Scientist: The target is the outer membrane biogenesis protein BamB from Halolamina pelagica, possibly one domain of it: MTGGPVVADDLVVVRSYSTVRAFDTAGEQRWTVTVPEPDPQAIAISDEHVFIPAGDRLYAIDQGGAEAWRHQVDDGRVGTPTVAGDAVVFQDGEGGLTARAVTDGSERWTVTTEADGQPIVTAEALFQASRRGVVGCGEN

The starting design is a 93-residue minibinder: GEIDFGGRRLRPEQIFDLDEEILRAIQERIDELARESEGNPRQAQEAANEIKRLLRDVIDSPDPDDVVHFLVMKRDKKTGEWKPFHIHLRKAQ

Where does it sit?

Colleague: Its second strand pairs with the target's backbone from E124 to R132, while its helices and loops lie around target I120 and F127. Every structure and outcome here is computed rather than measured.

Scientist: If the first trial introduces V67E and H86N, should we expect the binder to improve?

Colleague: Yes, improvement is expected, and this becomes the baseline, the best design so far. On the second strand, E67 keeps valine's backbone hydrogen bond with target R132 but gives up packing against R132 and V135. An acid may suit that positive neighborhood. On the third strand, H86 only grazed the target, and N86 makes no lasting contact.

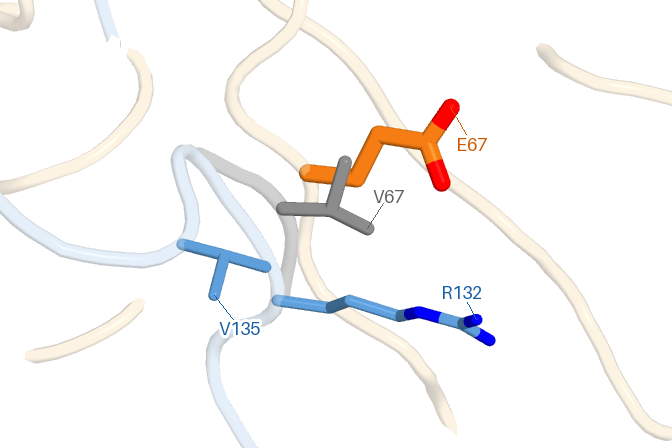
V67E beside target R132 and V135, with the old side chain gray, the new one orange and target residues blue. In every panel, a dashed line is a polar contact in that particular model; the text goes by what most predictions agree on, which may be fewer bonds.

Scientist: Can you tell me whether A47R with H69V improves affinity?

Colleague: Yes, predicted affinity improves, and both carry forward. In the second helix, alanine rested against target Q118; arginine reaches the backbone of target D116, Q118 and A129 with hydrogen bonds and lies against I120. V69 loses histidine's hydrogen bond to target E114 but packs against E114, A115 and R132. Valine's liking for strands may also help.

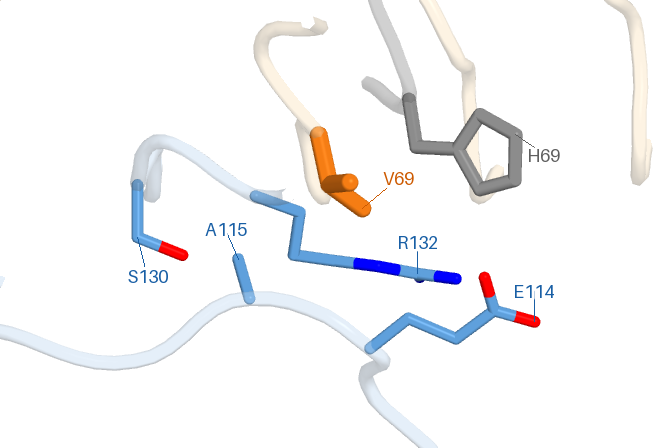
H69V with target E114, A115, S130 and R132.

Scientist: Predict the consequence of F5Y and V58R for target engagement.

Colleague: Probably far weaker engagement, so the baseline stays. Loop residue F5 lay against target F127, and helix residue V58 against target R131. Arginine could repel R131, but the variant has no reliable placement to check that against.

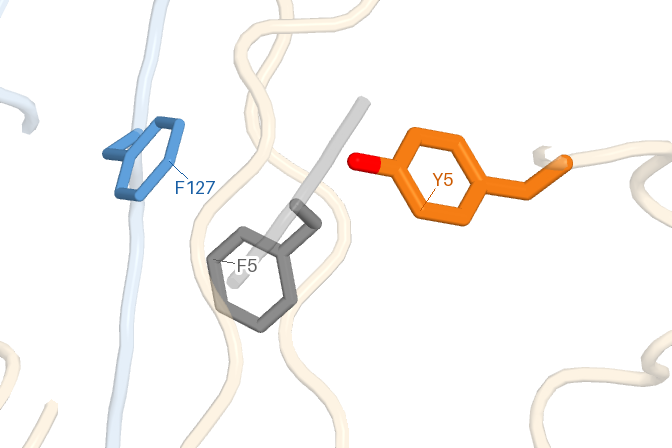
F5Y near target F127, with the variant laid onto the earlier pose.

Scientist: With L71G and M73R, should we expect improvement?

Colleague: No, expect a steep decline. Both second-strand positions keep their backbone pairing, but glycine loses leucine's packing on target L97, T113 and L126. Arginine touches target T113 and L126 while losing methionine's contacts with W109 and V111. This oily patch seems to need nonpolar cover.

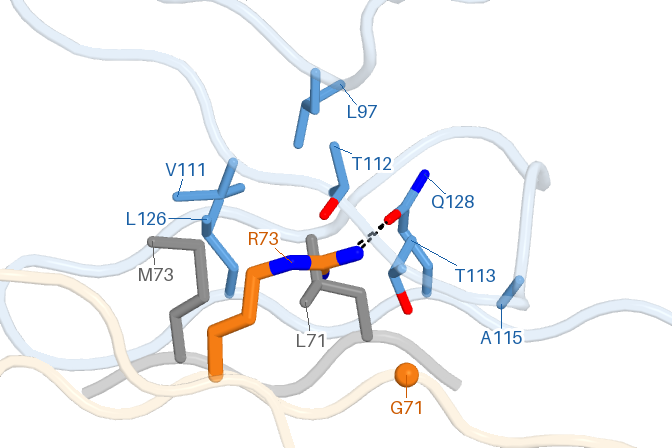
L71G and M73R near target L97, V111, T113 and L126.

Scientist: Do V68L and V69D improve affinity?

Colleague: No, predicted affinity drops sharply. Position 68 only skims the target either way. D69 gains a salt bridge to target R132 but loses valine's packing, and binder E38 loses contacts too. Aspartate is a poor strand former and sits near acidic target E114, which may outweigh the bridge.

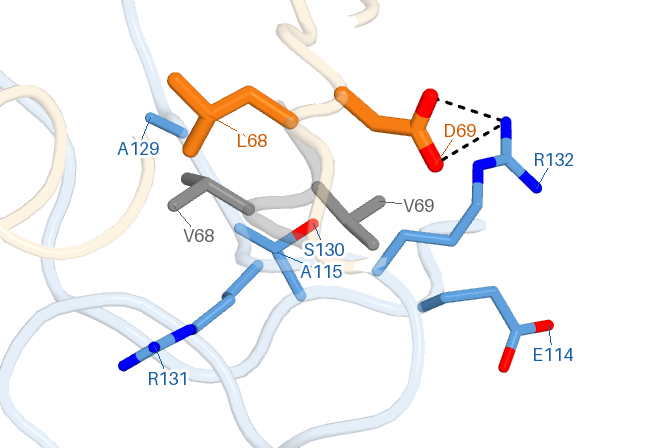
V68L and V69D near target E114, A115, R131 and R132.

Scientist: Predict what S37E and P84D do to engagement.

Colleague: Probably far weaker engagement, with no dependable docked structure. Loop residue S37 hydrogen-bonded to the backbone of target V121, and third-strand P84 rested on target V111. Charged replacements may fit these close contacts badly.

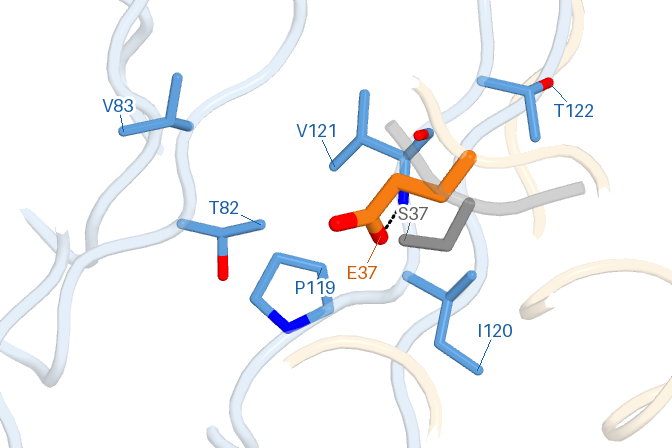
S37E near target I120, V121 and T122.

Scientist: If we introduce L54A and D66G, should the binder improve?

Colleague: No, expect a large decline. Helix residue L54 packed against target S130 and R131, and loop residue D66 formed a salt bridge with R131. Trimming both plausibly leaves that arginine poorly held, though the variant's position is uncertain.

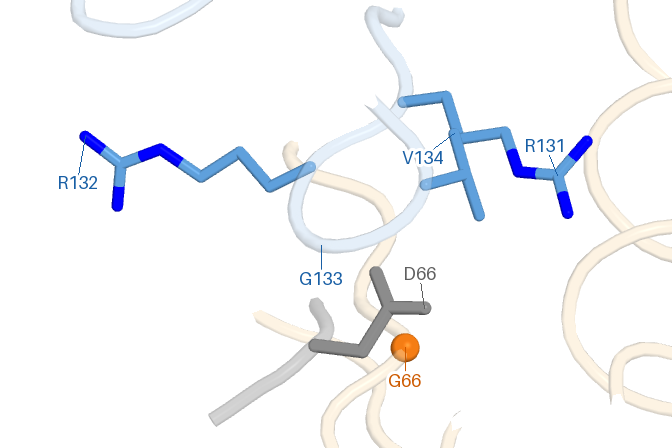
D66G near target R131, R132 and V134.

Scientist: Is affinity any better with E38Q and D66G?

Colleague: No, predicted affinity falls heavily, again without a trustworthy placement. Loop residue E38 lay against target A84, T122 and A123 and paired with the backbone of V121. Glutamine could in principle do likewise, so suspicion falls on the D66G shared with the previous trial, although it is never tested alone.

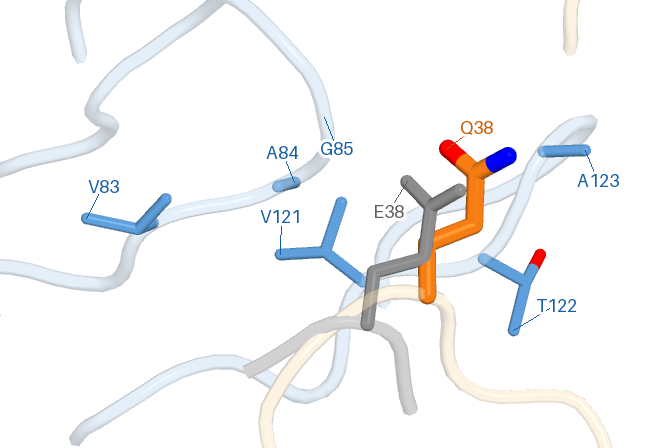
E38Q near target A84, V121, T122 and A123.

Scientist: Predict the effect of D66S and W82Y on engagement.

Colleague: Probably weaker engagement, so the baseline holds. Serine keeps a hydrogen bond to target R131, but the salt bridges from binder D66 and D57 disappear. On the third strand, tryptophan covered target W109, E124 and A125; the smaller tyrosine ring finds no stable contact. Either loss could matter.

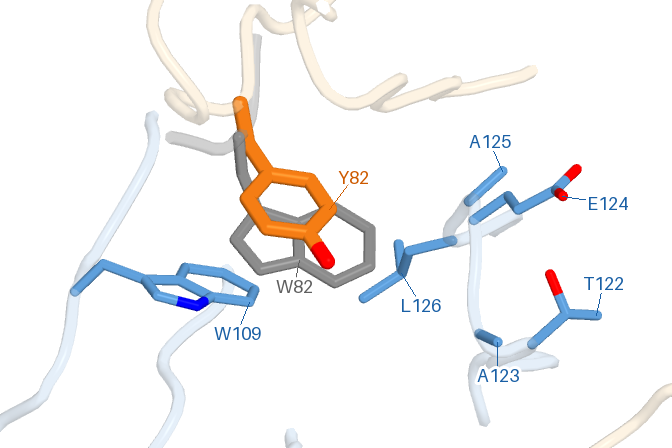
W82Y near target W109, E124 and A125.

Scientist: Should we expect improvement from F5L and I51M?

Colleague: No, expect a severe decline. Leucine loses phenylalanine's contact with target F127. In the second helix, methionine trades target A129 for P119, I120 and Q128, while binder R47 loses its backbone bonds to target D116 and Q118. The longer side chain may displace that arginine.

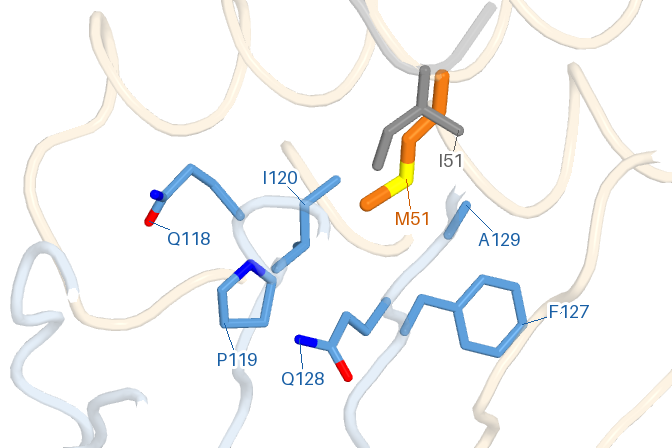
I51M near target P119, I120, Q128 and A129.

Scientist: Tell me whether A48S and E67F improve affinity.

Colleague: No, predicted affinity drops greatly, and the binder cannot be placed reliably. Helix residue A48 only brushed target I120. E67 forms a salt bridge with target R132 in the baseline, which phenylalanine cannot do. Yet the original valine docked without one, so ring bulk or the serine may also count.

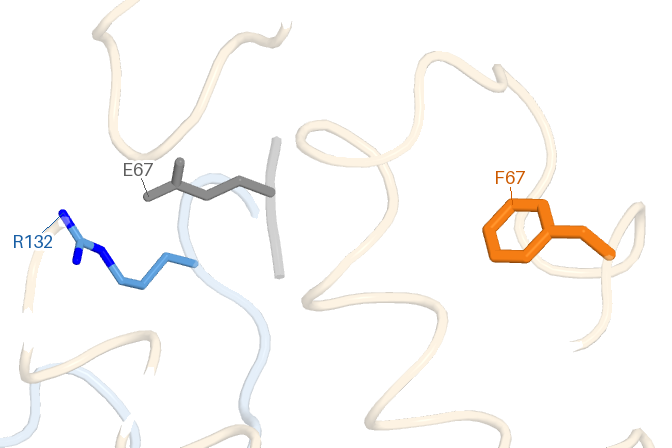
E67F near target R132, with the variant laid onto the earlier pose.

Scientist: Predict how E67P and V69Y affect engagement.

Colleague: Probably much weaker engagement. Tyrosine keeps valine's partners, whereas proline loses the backbone bond, packing and salt bridge with target R132. Proline has no backbone hydrogen to donate, so it plausibly frays the strand pairing.

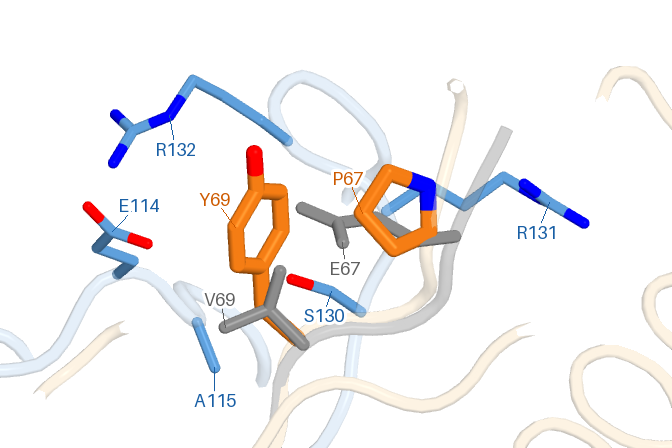
E67P and V69Y near target E114, A115, R131 and R132.

Scientist: If we introduce L33A and F85Y, should we expect a better binder?

Colleague: Yes, improvement is expected, and this becomes the baseline. In the first helix, alanine keeps leucine's contact with target F127 but loses T122. Third-strand position 85 has no sustained target contact either way. Binder R47 gains packing on target G117, but the contacts do not really explain the gain.

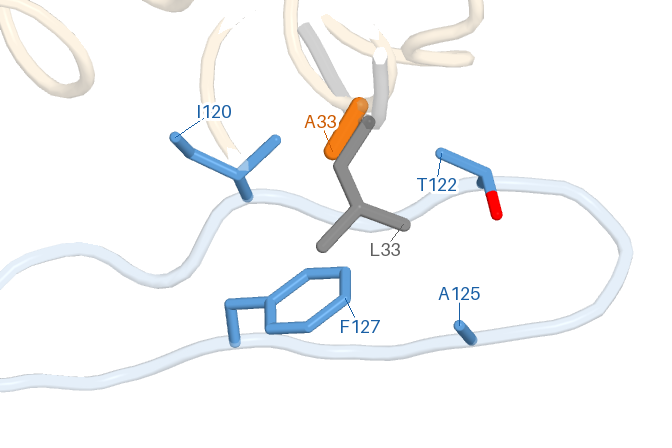
L33A near target T122 and F127.

Scientist: Do L54M and N86H improve affinity?

Colleague: Yes, predicted affinity improves, and both are kept. In this baseline L54 touches only target S130; flexible methionine also reaches R131. N86 has come to hydrogen-bond with the backbone of target T112 and E114. Restoring histidine keeps the E114 bond and adds packing on T113 and E114. The wider coverage may offset binder E13 now approaching the like-charged E114.

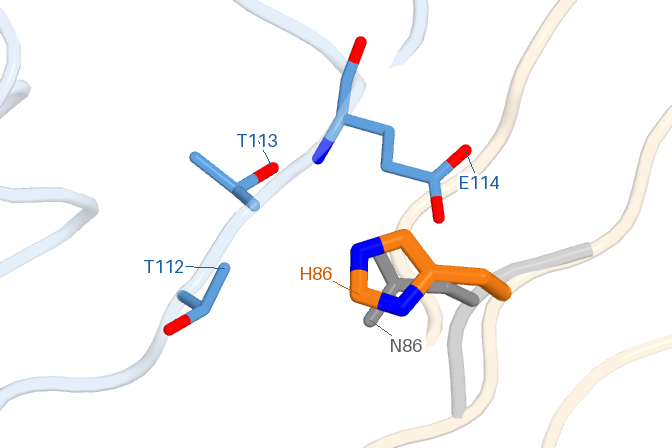
N86H with target T112, T113 and E114.

Scientist: Predict the consequence of D63Y and M73W for engagement.

Colleague: Probably far weaker engagement. Loop position 63 just grazes target V134 either way. Tryptophan keeps methionine's contacts with target V111 and L126 but loses W109, and binder F5 and I30 come off target F127. The rigid ring may be too bulky here.

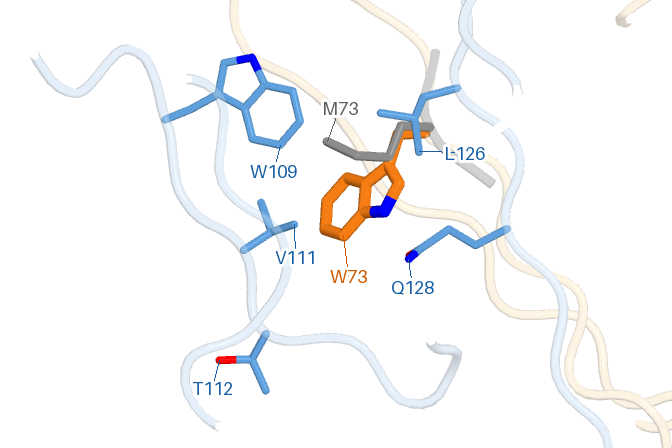
M73W near target W109, V111 and L126.

Scientist: Should we expect I30K and A33P to improve the binder?

Colleague: No, expect a large decline, with no convincing docked structure. Both first-helix residues rested on target F127. Lysine would put charge against that ring, and proline could kink the helix.

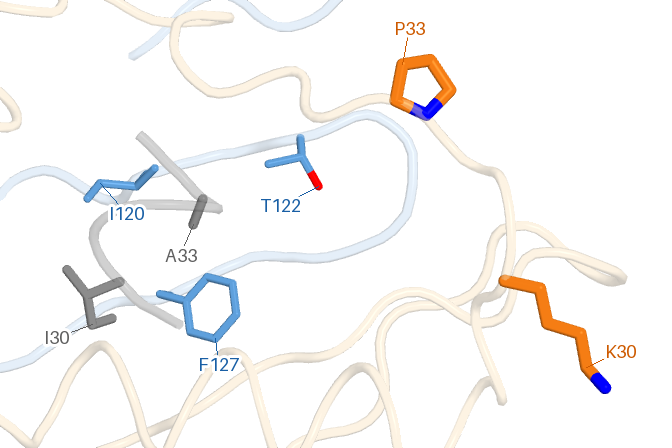
I30K and A33P near target F127, with the variant laid onto the earlier pose.

Scientist: Which design comes out best?

Colleague: The baseline reached with L54M and N86H: GEIDFGGRRLRPEQIFDLDEEILRAIQERIDEAARESEGNPRQAQERANEIKRMLRDVIDSPDPDDEVVFLVMKRDKKTGEWKPYHIHLRKAQ

It carries L33A, A47R, L54M, V67E, H69V and F85Y, with H86 restored. Its modelled interface is confident, and it is predicted to bind far better than the start.

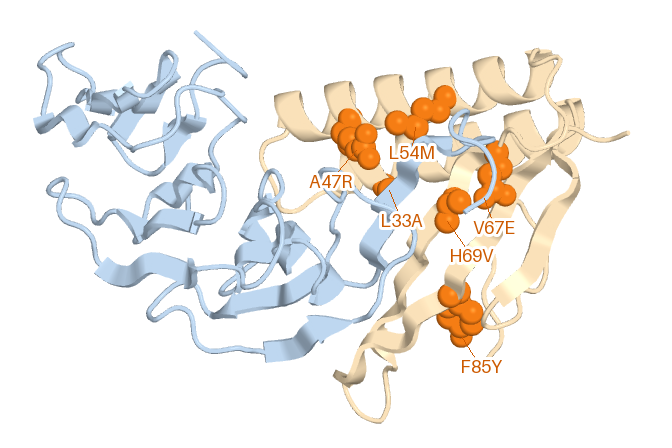
The final complex, target pale blue and binder pale orange, with side chains that differ from the start as orange spheres.

Scientist: So what does this target want from a binder?

Colleague: Replacements came in pairs, so individual preferences are inferences. The predictions favor an unbroken strand, binder positions 67 to 75, paired with the target's backbone. They favor nonpolar V69, with L71, M73 and W82 covering the patch around target L97, W109, V111 and L126, and F5, I30 and a small A33 around target F127. They also favor R47 reaching the backbone near target Q118, M54 against target S130 and R131, H86 beside target E114, and acids at 57, 66 and 67 near target R131 and R132.

They disfavor proline in the contacting strand or helix, charge at nonpolar contacts, an oversized ring at 73, shrinking L71 or W82, and removing the acid at 66.